Biochemist: A lone tryptophan sits on one of the helices at this site. The target is a rhodanese-like protein from a cyanobacterium, and the binder is a nanobody.

Target sequence: MNFNSINVQELAQILAEENQAIQLIDVREEMEAQIASIPQFKLLPLSKYEQWANKIKEEFNPELETIVICHHGIRSANMCQWLVAQGFKNVKNVVGGIDAYSIYVDNTINRY

Starting nanobody: EVQLVESGGGLVQAGGSLRLSCVASGITIDDSVMAWYRQPPGNERDWVATIVGSLTQYADSVKGRFTVSRDNAKNTLYLQMNSLEPEDTATYYCWDADTMIWGQGTLVTVSS

This is the structural model for those sequences.
Amino acid sequence: MNFNSINVQELAQILAEENQAIQLIDVREEMEAQIASIPQFKLLPLSKYEQWANKIKEEFNPELETIVICHHGIRSANMCQWLVAQGFKNVKNVVGGIDAYSIYVDNTINRY
Amino acid sequence: EVQLVESGGGLVQAGGSLRLSCVASGITIDDSVMAWYRQPPGNERDWVATIVGSLTQYADSVKGRFTVSRDNAKNTLYLQMNSLEPEDTATYYCWDADTMIWGQGTLVTVSS
Repeated sequence: MNFNSINVQELAQILAEENQAIQLIDVREEMEAQIASIPQFKLLPLSKYEQWANKIKEEFNPELETIVICHHGIRSANMCQWLVAQGFKNVKNVVGGIDAYSIYVDNTINRY
Repeated sequence: EVQLVESGGGLVQAGGSLRLSCVASGITIDDSVMAWYRQPPGNERDWVATIVGSLTQYADSVKGRFTVSRDNAKNTLYLQMNSLEPEDTATYYCWDADTMIWGQGTLVTVSS
């Protein structure tokens, strides 16, 4: 089983529901998060993969819906594939990333 | 096949300079998130510098001495290392976020 994709309008609807059972992961680097961030997402920088990867199922529940974002949707797609390999059952990639979210949903978020 | 190949390491006296190169093949590094890491002998791999588009960030221990850059036409990431200290002795690795691939590393030895 592979992961699914959502667009930024679907992400906005999910964020508005404030469902705390949905796990939200941002795989961008810390400097990127300093420029622009969506507060509900937990930052797991890919550069620090070796520090967090073996604890992924301690921090997150593989049975819960998990949504992954990055800047443009490429890094997060790779993370989604990895999460499926770890046994995560419902994984979604945000197409266009936070950049598309800034353009189409919330223009107060800085672009870079 | 995607590969990152570092070069430019060697033996240098304290106060000297080296320029490391990381040549990418099988991918285009244009606009990707790339980083340099180093692993001192007997220690864990440490973050050195990250480049995201035109933005750069450095570890405190190398700020003002090291500069990361890239040449998209040559598909190459660079690390200019100035004012080298014995504590900079390490194997230096480049990393690409989109592919999550590491280079094989290039050894830098700084002698007093």

Structural biologist: That is the target's Trp82, at a site of helices and loops mixing hydrophobic, polar and charged residues. Numbering runs sequentially along each chain, without an antibody scheme. All structures and binding outcomes here are computed estimates, and none has been measured.

Biochemist: The first trial is V33I/T56Q, in CDR1 and CDR2. How does it fare?

Structural biologist: Predicted binding is reduced. The binder's Val33 rests against the target's Glu32, while Thr56 only grazes the target's Met31. Both replacements add bulk, but the variant has no reliable placement, so neither can be singled out.

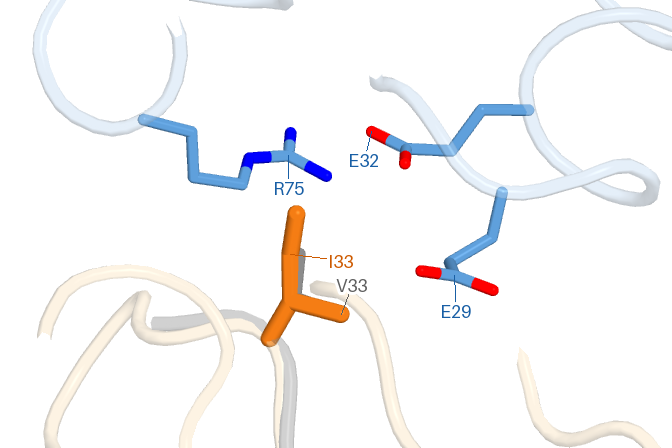
V33I laid onto the earlier pose near target Glu29, Glu32 and Arg75, with the old side chain gray, the new one orange and target residues blue. Only one of the repeated predictions is pictured each time, with dashes for its possible hydrogen bonds; the text counts only contacts that most of the models share.

Biochemist: What about V52T/A97F, in CDR2 and CDR3?

Structural biologist: It comes out behind the starting design in the prediction. Val52 lies against the target's Met31, Glu32 and Tyr112, and Ala97 against its Arg75. Threonine adds polarity and phenylalanine a large ring, but the new pose is too uncertain to apportion blame.

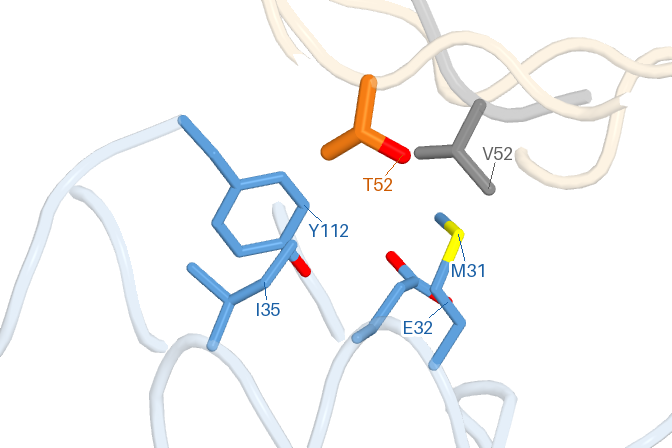
V52T with target Met31, Glu32, Ile35 and Tyr112.

Biochemist: And L55M/D98S, in the same loops?

Structural biologist: Predicted binding is improved, and both replacements are carried forward. Leu55 touches the target's Ile35, whereas flexible methionine also reaches its Met31. Asp98 skims the target's Ile74, Arg75 and Asn78, whereas Ser98 makes a backbone hydrogen bond to Asn78. Either could contribute.

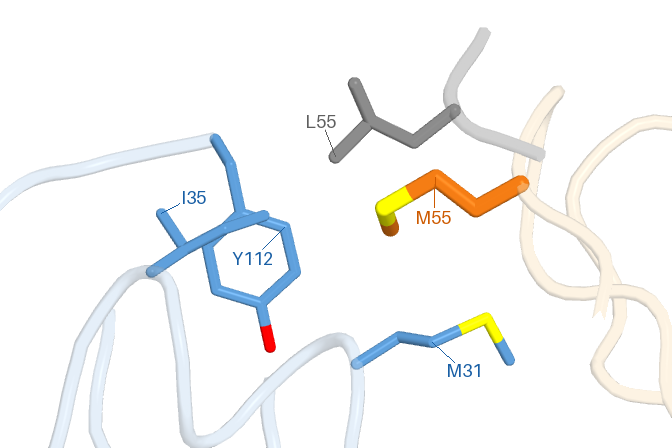
L55M with target Met31, Ile35 and Tyr112.

Biochemist: Building on that, what does M55F/T56L do in CDR2?

Structural biologist: Predicted affinity decreases sharply, and no dependable pose emerges. A rigid ring may fit the target's Met31 and Ile35 less well than methionine, although the marginal Thr56 changes at the same time.

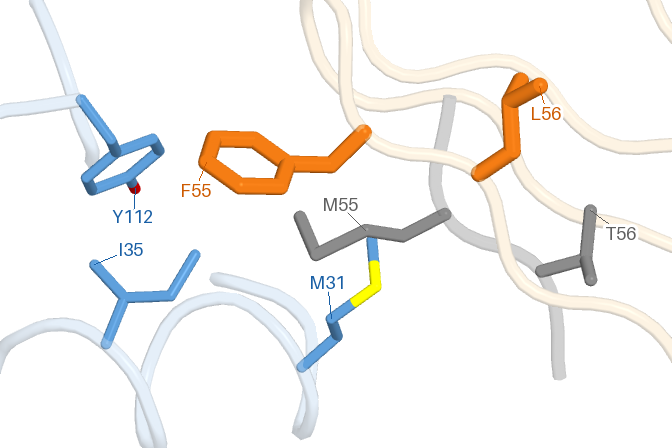
M55F/T56L with target Met31, Ile35 and Tyr112.

Biochemist: Next is W95A, at the base of CDR3.

Structural biologist: Predicted binding is much weaker. Trp95 covers the target's loop residues Leu46 and Ser47, which a methyl group can hardly do. The variant cannot be placed with confidence, suggesting that the ring supports the interface or the nanobody's own loop.

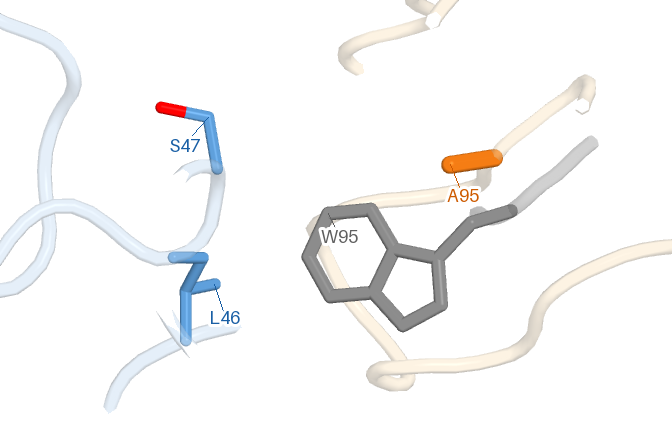
W95A with target Leu46 and Ser47.

Biochemist: How does Q57Y in CDR2 compare?

Structural biologist: It falls far behind in the prediction. Gln57 hydrogen-bonds to the target's Glu30 and leans on its Met31. Tyrosine may be too broad for that space, though its pose is unresolved.

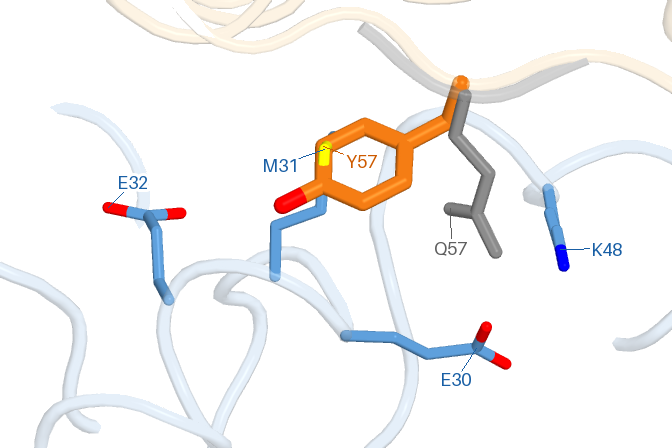
Q57Y laid onto the earlier pose near target Glu30, Met31, Glu32 and Lys48.

Biochemist: What happens with M100F in CDR3?

Structural biologist: It is predicted to boost binding greatly and joins the best design so far. Met100 touches the target's Leu46, Tyr49 and Asn78. Phenylalanine keeps these and reaches Met79 and Trp82, apparently filling a largely hydrophobic patch better.

The neighbors shift too. The binder's framework Tyr37 gains hydrogen bonds to the target backbone at Tyr49 and Glu50. Trp95 trades packing against Leu46 for a hydrogen bond to its backbone, and Ala97 leaves Arg75.

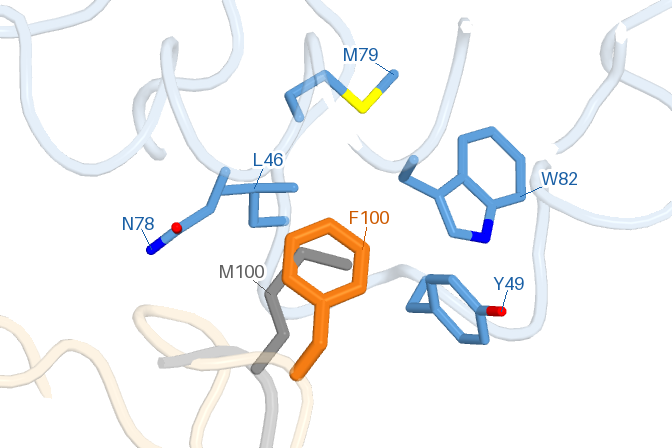
M100F with target Leu46, Tyr49, Asn78, Met79 and Trp82.

Biochemist: Back in CDR2, what does Q57S give?

Structural biologist: Predicted binding is essentially unchanged, so glutamine stays. Gln57 now hydrogen-bonds to the target's Glu30 and Lys48, while serine retains only the Met31 contact. Those bonds seem dispensable, perhaps because water competes for such polar groups.

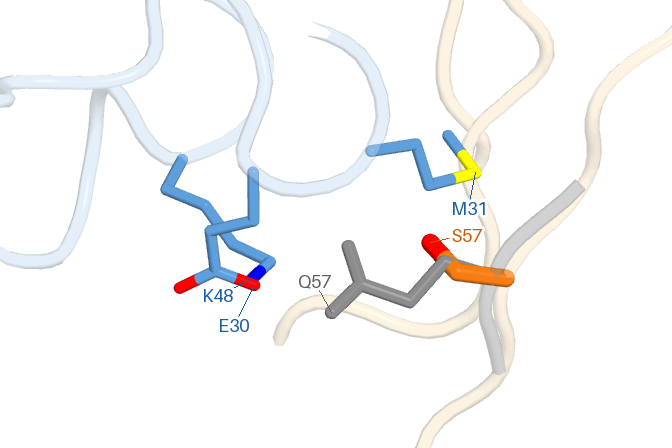
Q57S with target Glu30, Met31 and Lys48.

Biochemist: And V52T on its own?

Structural biologist: Predicted affinity holds about level, and valine stays. Val52 now meets the target's Glu29, Met31 and Glu32, while the similarly shaped threonine keeps just Glu29. That casts suspicion on A97F in the earlier pair, although the background has since changed.

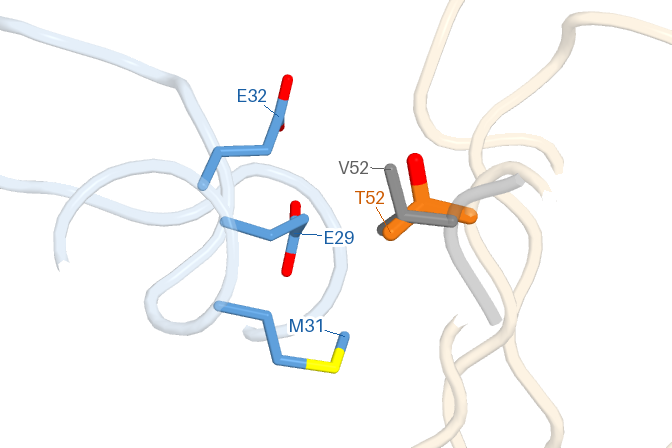
V52T with target Glu29, Met31 and Glu32.

Biochemist: T99E puts a charge into CDR3. What follows?

Structural biologist: There is no clear change in predicted binding, and it is not kept. Thr99 only brushes the target's Asn78, and glutamate finds no lasting partner. Some packing shifts elsewhere, but this side chain appears peripheral.

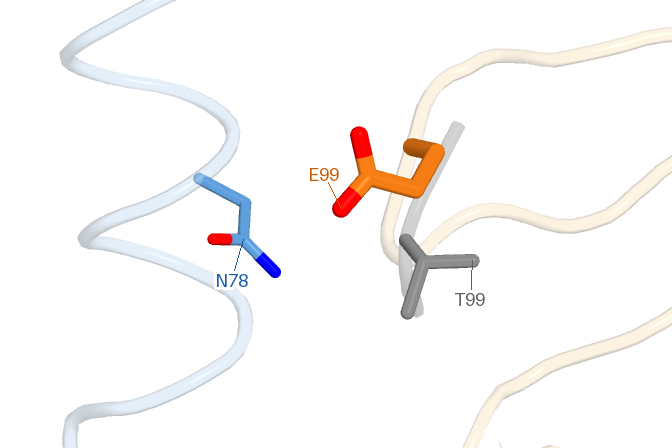
T99E with target Asn78.

Biochemist: How about V52Q/S98G?

Structural biologist: Predicted binding is greatly reduced. Gln52 hydrogen-bonds to the target's Glu32 but gives up valine's contacts with Glu29 and Met31. Gly98 preserves the backbone bond to Asn78. Elsewhere, the binder's Thr50, Met55 and Gln57 lose hold of Glu29, Ile35 and Lys48, respectively. Longer glutamine may displace CDR2, or glycine may loosen CDR3.

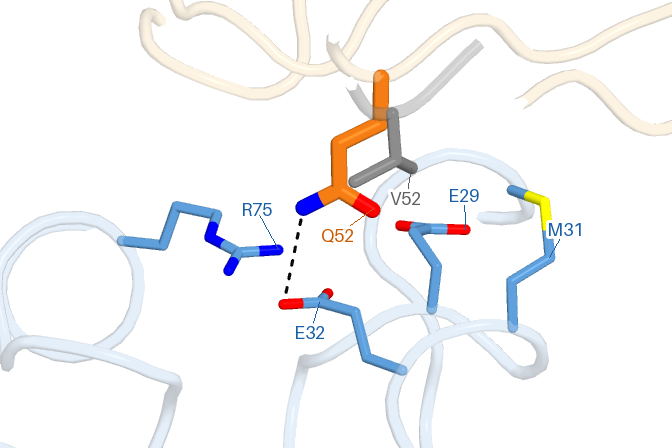
V52Q with target Glu29, Met31, Glu32 and Arg75.

Biochemist: What does Q57W do?

Structural biologist: It is predicted to diminish binding severely, leaving no trustworthy pose. Serine also gives up the bonds to the target's Glu30 and Lys48 and is tolerated, so bulk is the likelier problem with both tryptophan and tyrosine.

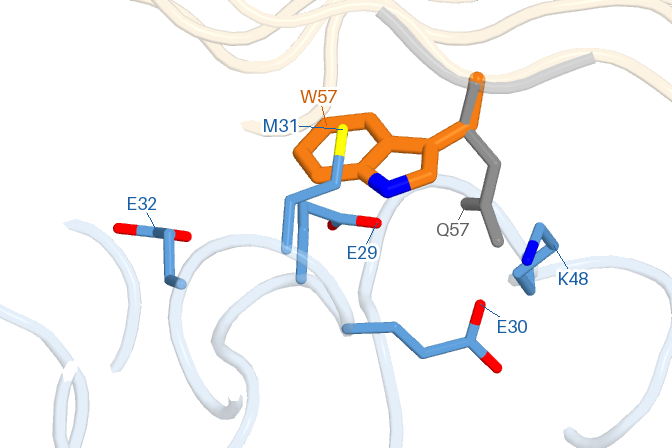
Q57W laid onto the earlier pose near target Glu29, Glu30, Met31, Glu32 and Lys48.

Biochemist: And A97G in CDR3?

Structural biologist: It comes out about even in the prediction, so alanine remains. Ala97 now sits against the target's Leu46 and Ser47, whereas glycine hardly reaches Leu46 and Asn78. The binder's Val33 and Trp95 pick up packing with Leu46, possibly compensating, while some CDR2 contacts slip.

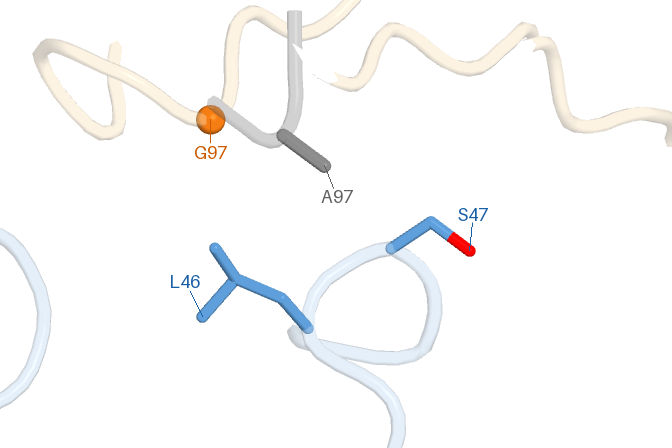
A97G with target Leu46 and Ser47.

Biochemist: Where does V33T/A97L land?

Structural biologist: Far behind the best design so far, by prediction. Thr33 keeps valine's contact with the target's Arg75 but loses Glu29. Leu97 touches Leu46 and Ser47 as alanine does, yet the binder's Tyr37 loses its bonds to the Tyr49 and Glu50 backbone. Leucine could be wedging the surfaces apart, but this pair cannot establish that.

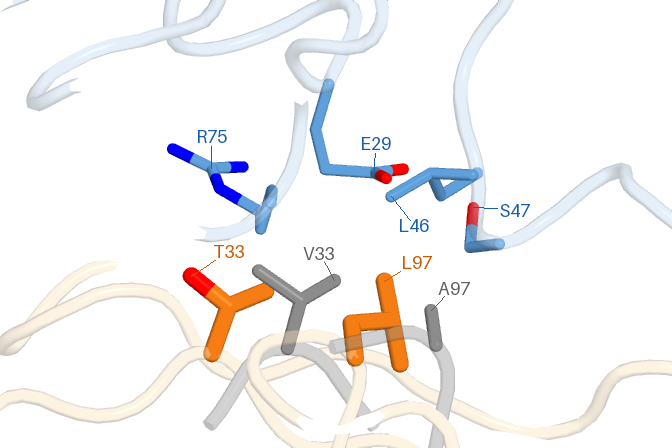
V33T/A97L with target Glu29, Leu46, Ser47 and Arg75.

Biochemist: What is the outcome for T56L/W95Y?

Structural biologist: Predicted binding is about the same, and neither is adopted. Leu56, like threonine, scarcely meets the target's Met31. Tyr95 keeps tryptophan's contact with Tyr49, though not the Ser47 packing or the bond to Leu46's backbone. Given the alanine result, an aromatic ring may be what matters. The tolerance of leucine also points toward M55F in the earlier M55F/T56L pair.

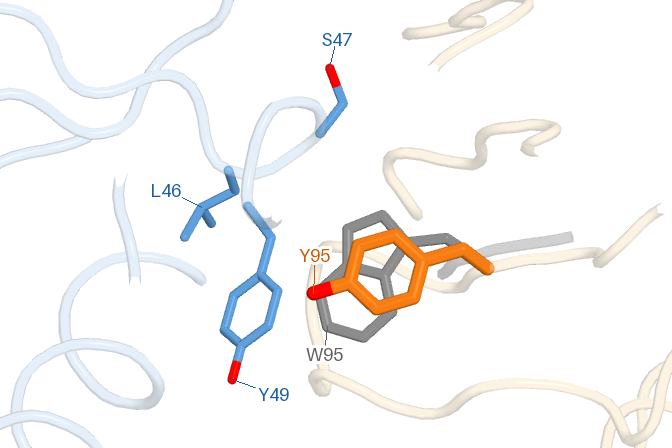
W95Y with target Leu46, Ser47 and Tyr49.

Biochemist: Now T50N/V52I, both in CDR2.

Structural biologist: Predicted affinity decreases steeply. Thr50 touches the target's Glu29 and hydrogen-bonds to its Ser47, with Val52 alongside at Glu29, Met31 and Glu32. Asparagine alters the bonding geometry and isoleucine needs more room, but without a credible pose the cause stays open.

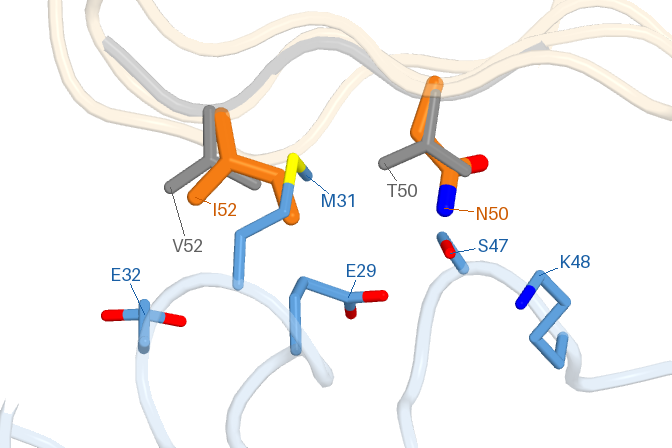
T50N/V52I laid onto the earlier pose near target Glu29, Met31, Glu32, Ser47 and Lys48.

Biochemist: What about T56S/A97L?

Structural biologist: Predicted binding is far weaker. Ser56 stays as marginal as threonine, and Leu97 still meets the target's Leu46 and Ser47. Again the binder's Tyr37 loses its bonds to the Tyr49 and Glu50 backbone, and Val33 leaves Glu29. Leucine is common to both trials with this pattern, making it the likely cause.

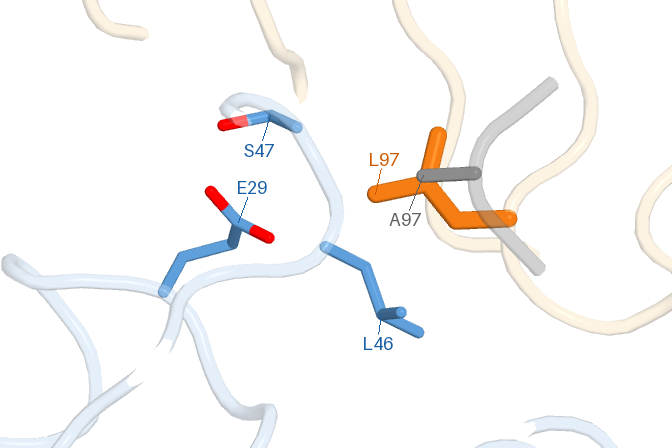
A97L with target Glu29, Leu46 and Ser47.

Biochemist: How does S54D/T99N, in CDR2 and CDR3, turn out?

Structural biologist: Predicted affinity increases, and both enter the best design so far. Neither serine nor aspartate at 54 has a stable target contact, and Asn99 just skirts the target's Asn78, as threonine does. The contacts do not explain this gain.

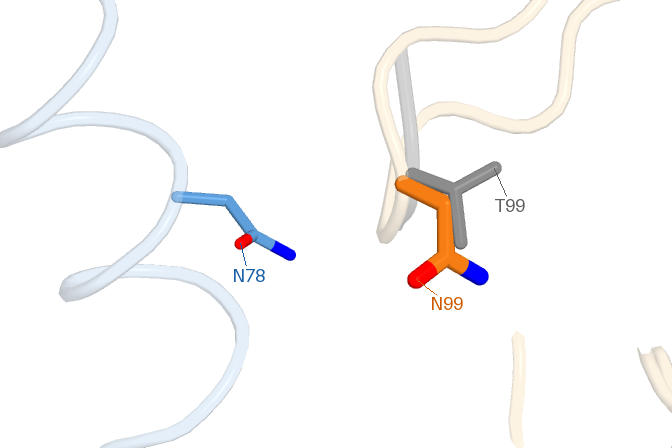
T99N with target Asn78.

Biochemist: And A97V?

Structural biologist: Predicted binding is reduced, so alanine stays. Valine keeps the contacts with the target's Leu46 and Ser47, and the binder's Trp95 and Trp102 gain some packing. But Ala35 leaves Ser47, and Tyr37 again loses its bonds to the Tyr49 and Glu50 backbone. This lone replacement supports the idea that bulk at 97 disturbs the framework's fit.

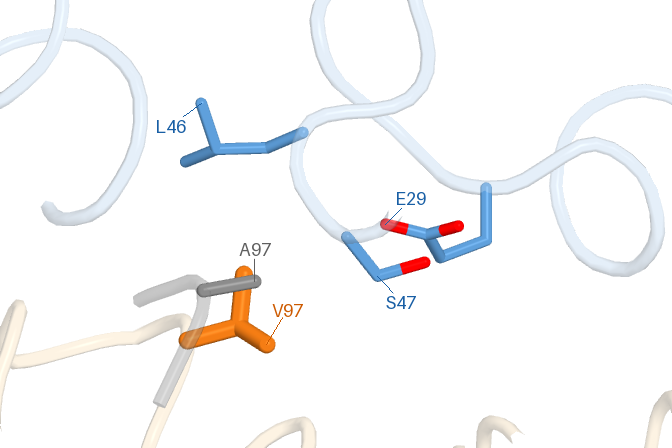
A97V with target Glu29, Leu46 and Ser47.

Biochemist: Which design is best overall?

Structural biologist: The one carrying S54D/L55M/D98S/T99N/M100F. Its predicted binding is much stronger than the starting design's, and its interface is modelled with confidence.

Final nanobody: EVQLVESGGGLVQAGGSLRLSCVASGITIDDSVMAWYRQPPGNERDWVATIVGDMTQYADSVKGRFTVSRDNAKNTLYLQMNSLEPEDTATYYCWDASNFIWGQGTLVTVSS

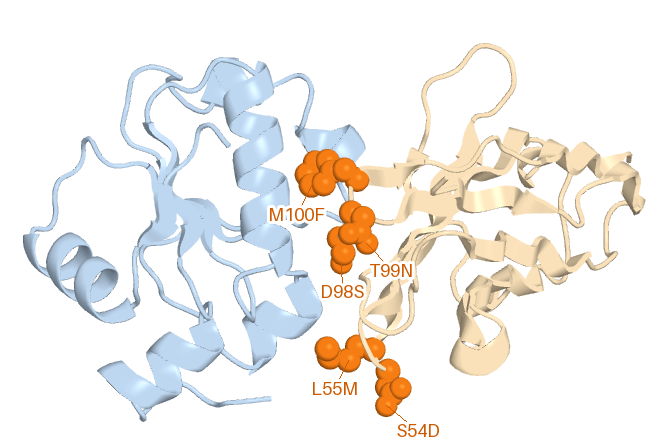
The whole final complex, with the target pale blue, the binder pale orange and side chains that differ from the start as orange spheres.

Biochemist: So what does this target want from a binder?

Structural biologist: The predictions favor phenylalanine at binder position 100, set among the target's Leu46, Tyr49, Asn78, Met79 and Trp82. They favor an aromatic residue at 95 and alanine or glycine at 97, both near the target's Leu46 loop. The framework takes part as well: Tyr37 bonds to the target backbone at Ser47, Tyr49 and Glu50, and Arg45 forms a salt bridge with Glu50, though neither is varied here.

In CDR2, the favored arrangement has Thr50 bonding to the target's Ser47, valine or threonine at 52, methionine at 55 against Met31 and Ile35, and glutamine or serine at 57. Ser98 bonds through its backbone to Asn78, but its benefit is inseparable from that of Met55, just as Asp54 and Asn99 are supported only as a pair.

The predictions argue against stripping the ring from 95, putting large aromatics at 57 or probably 55, and enlarging 97, where extra bulk appears to cost Tyr37 its bonds to the Tyr49 and Glu50 backbone.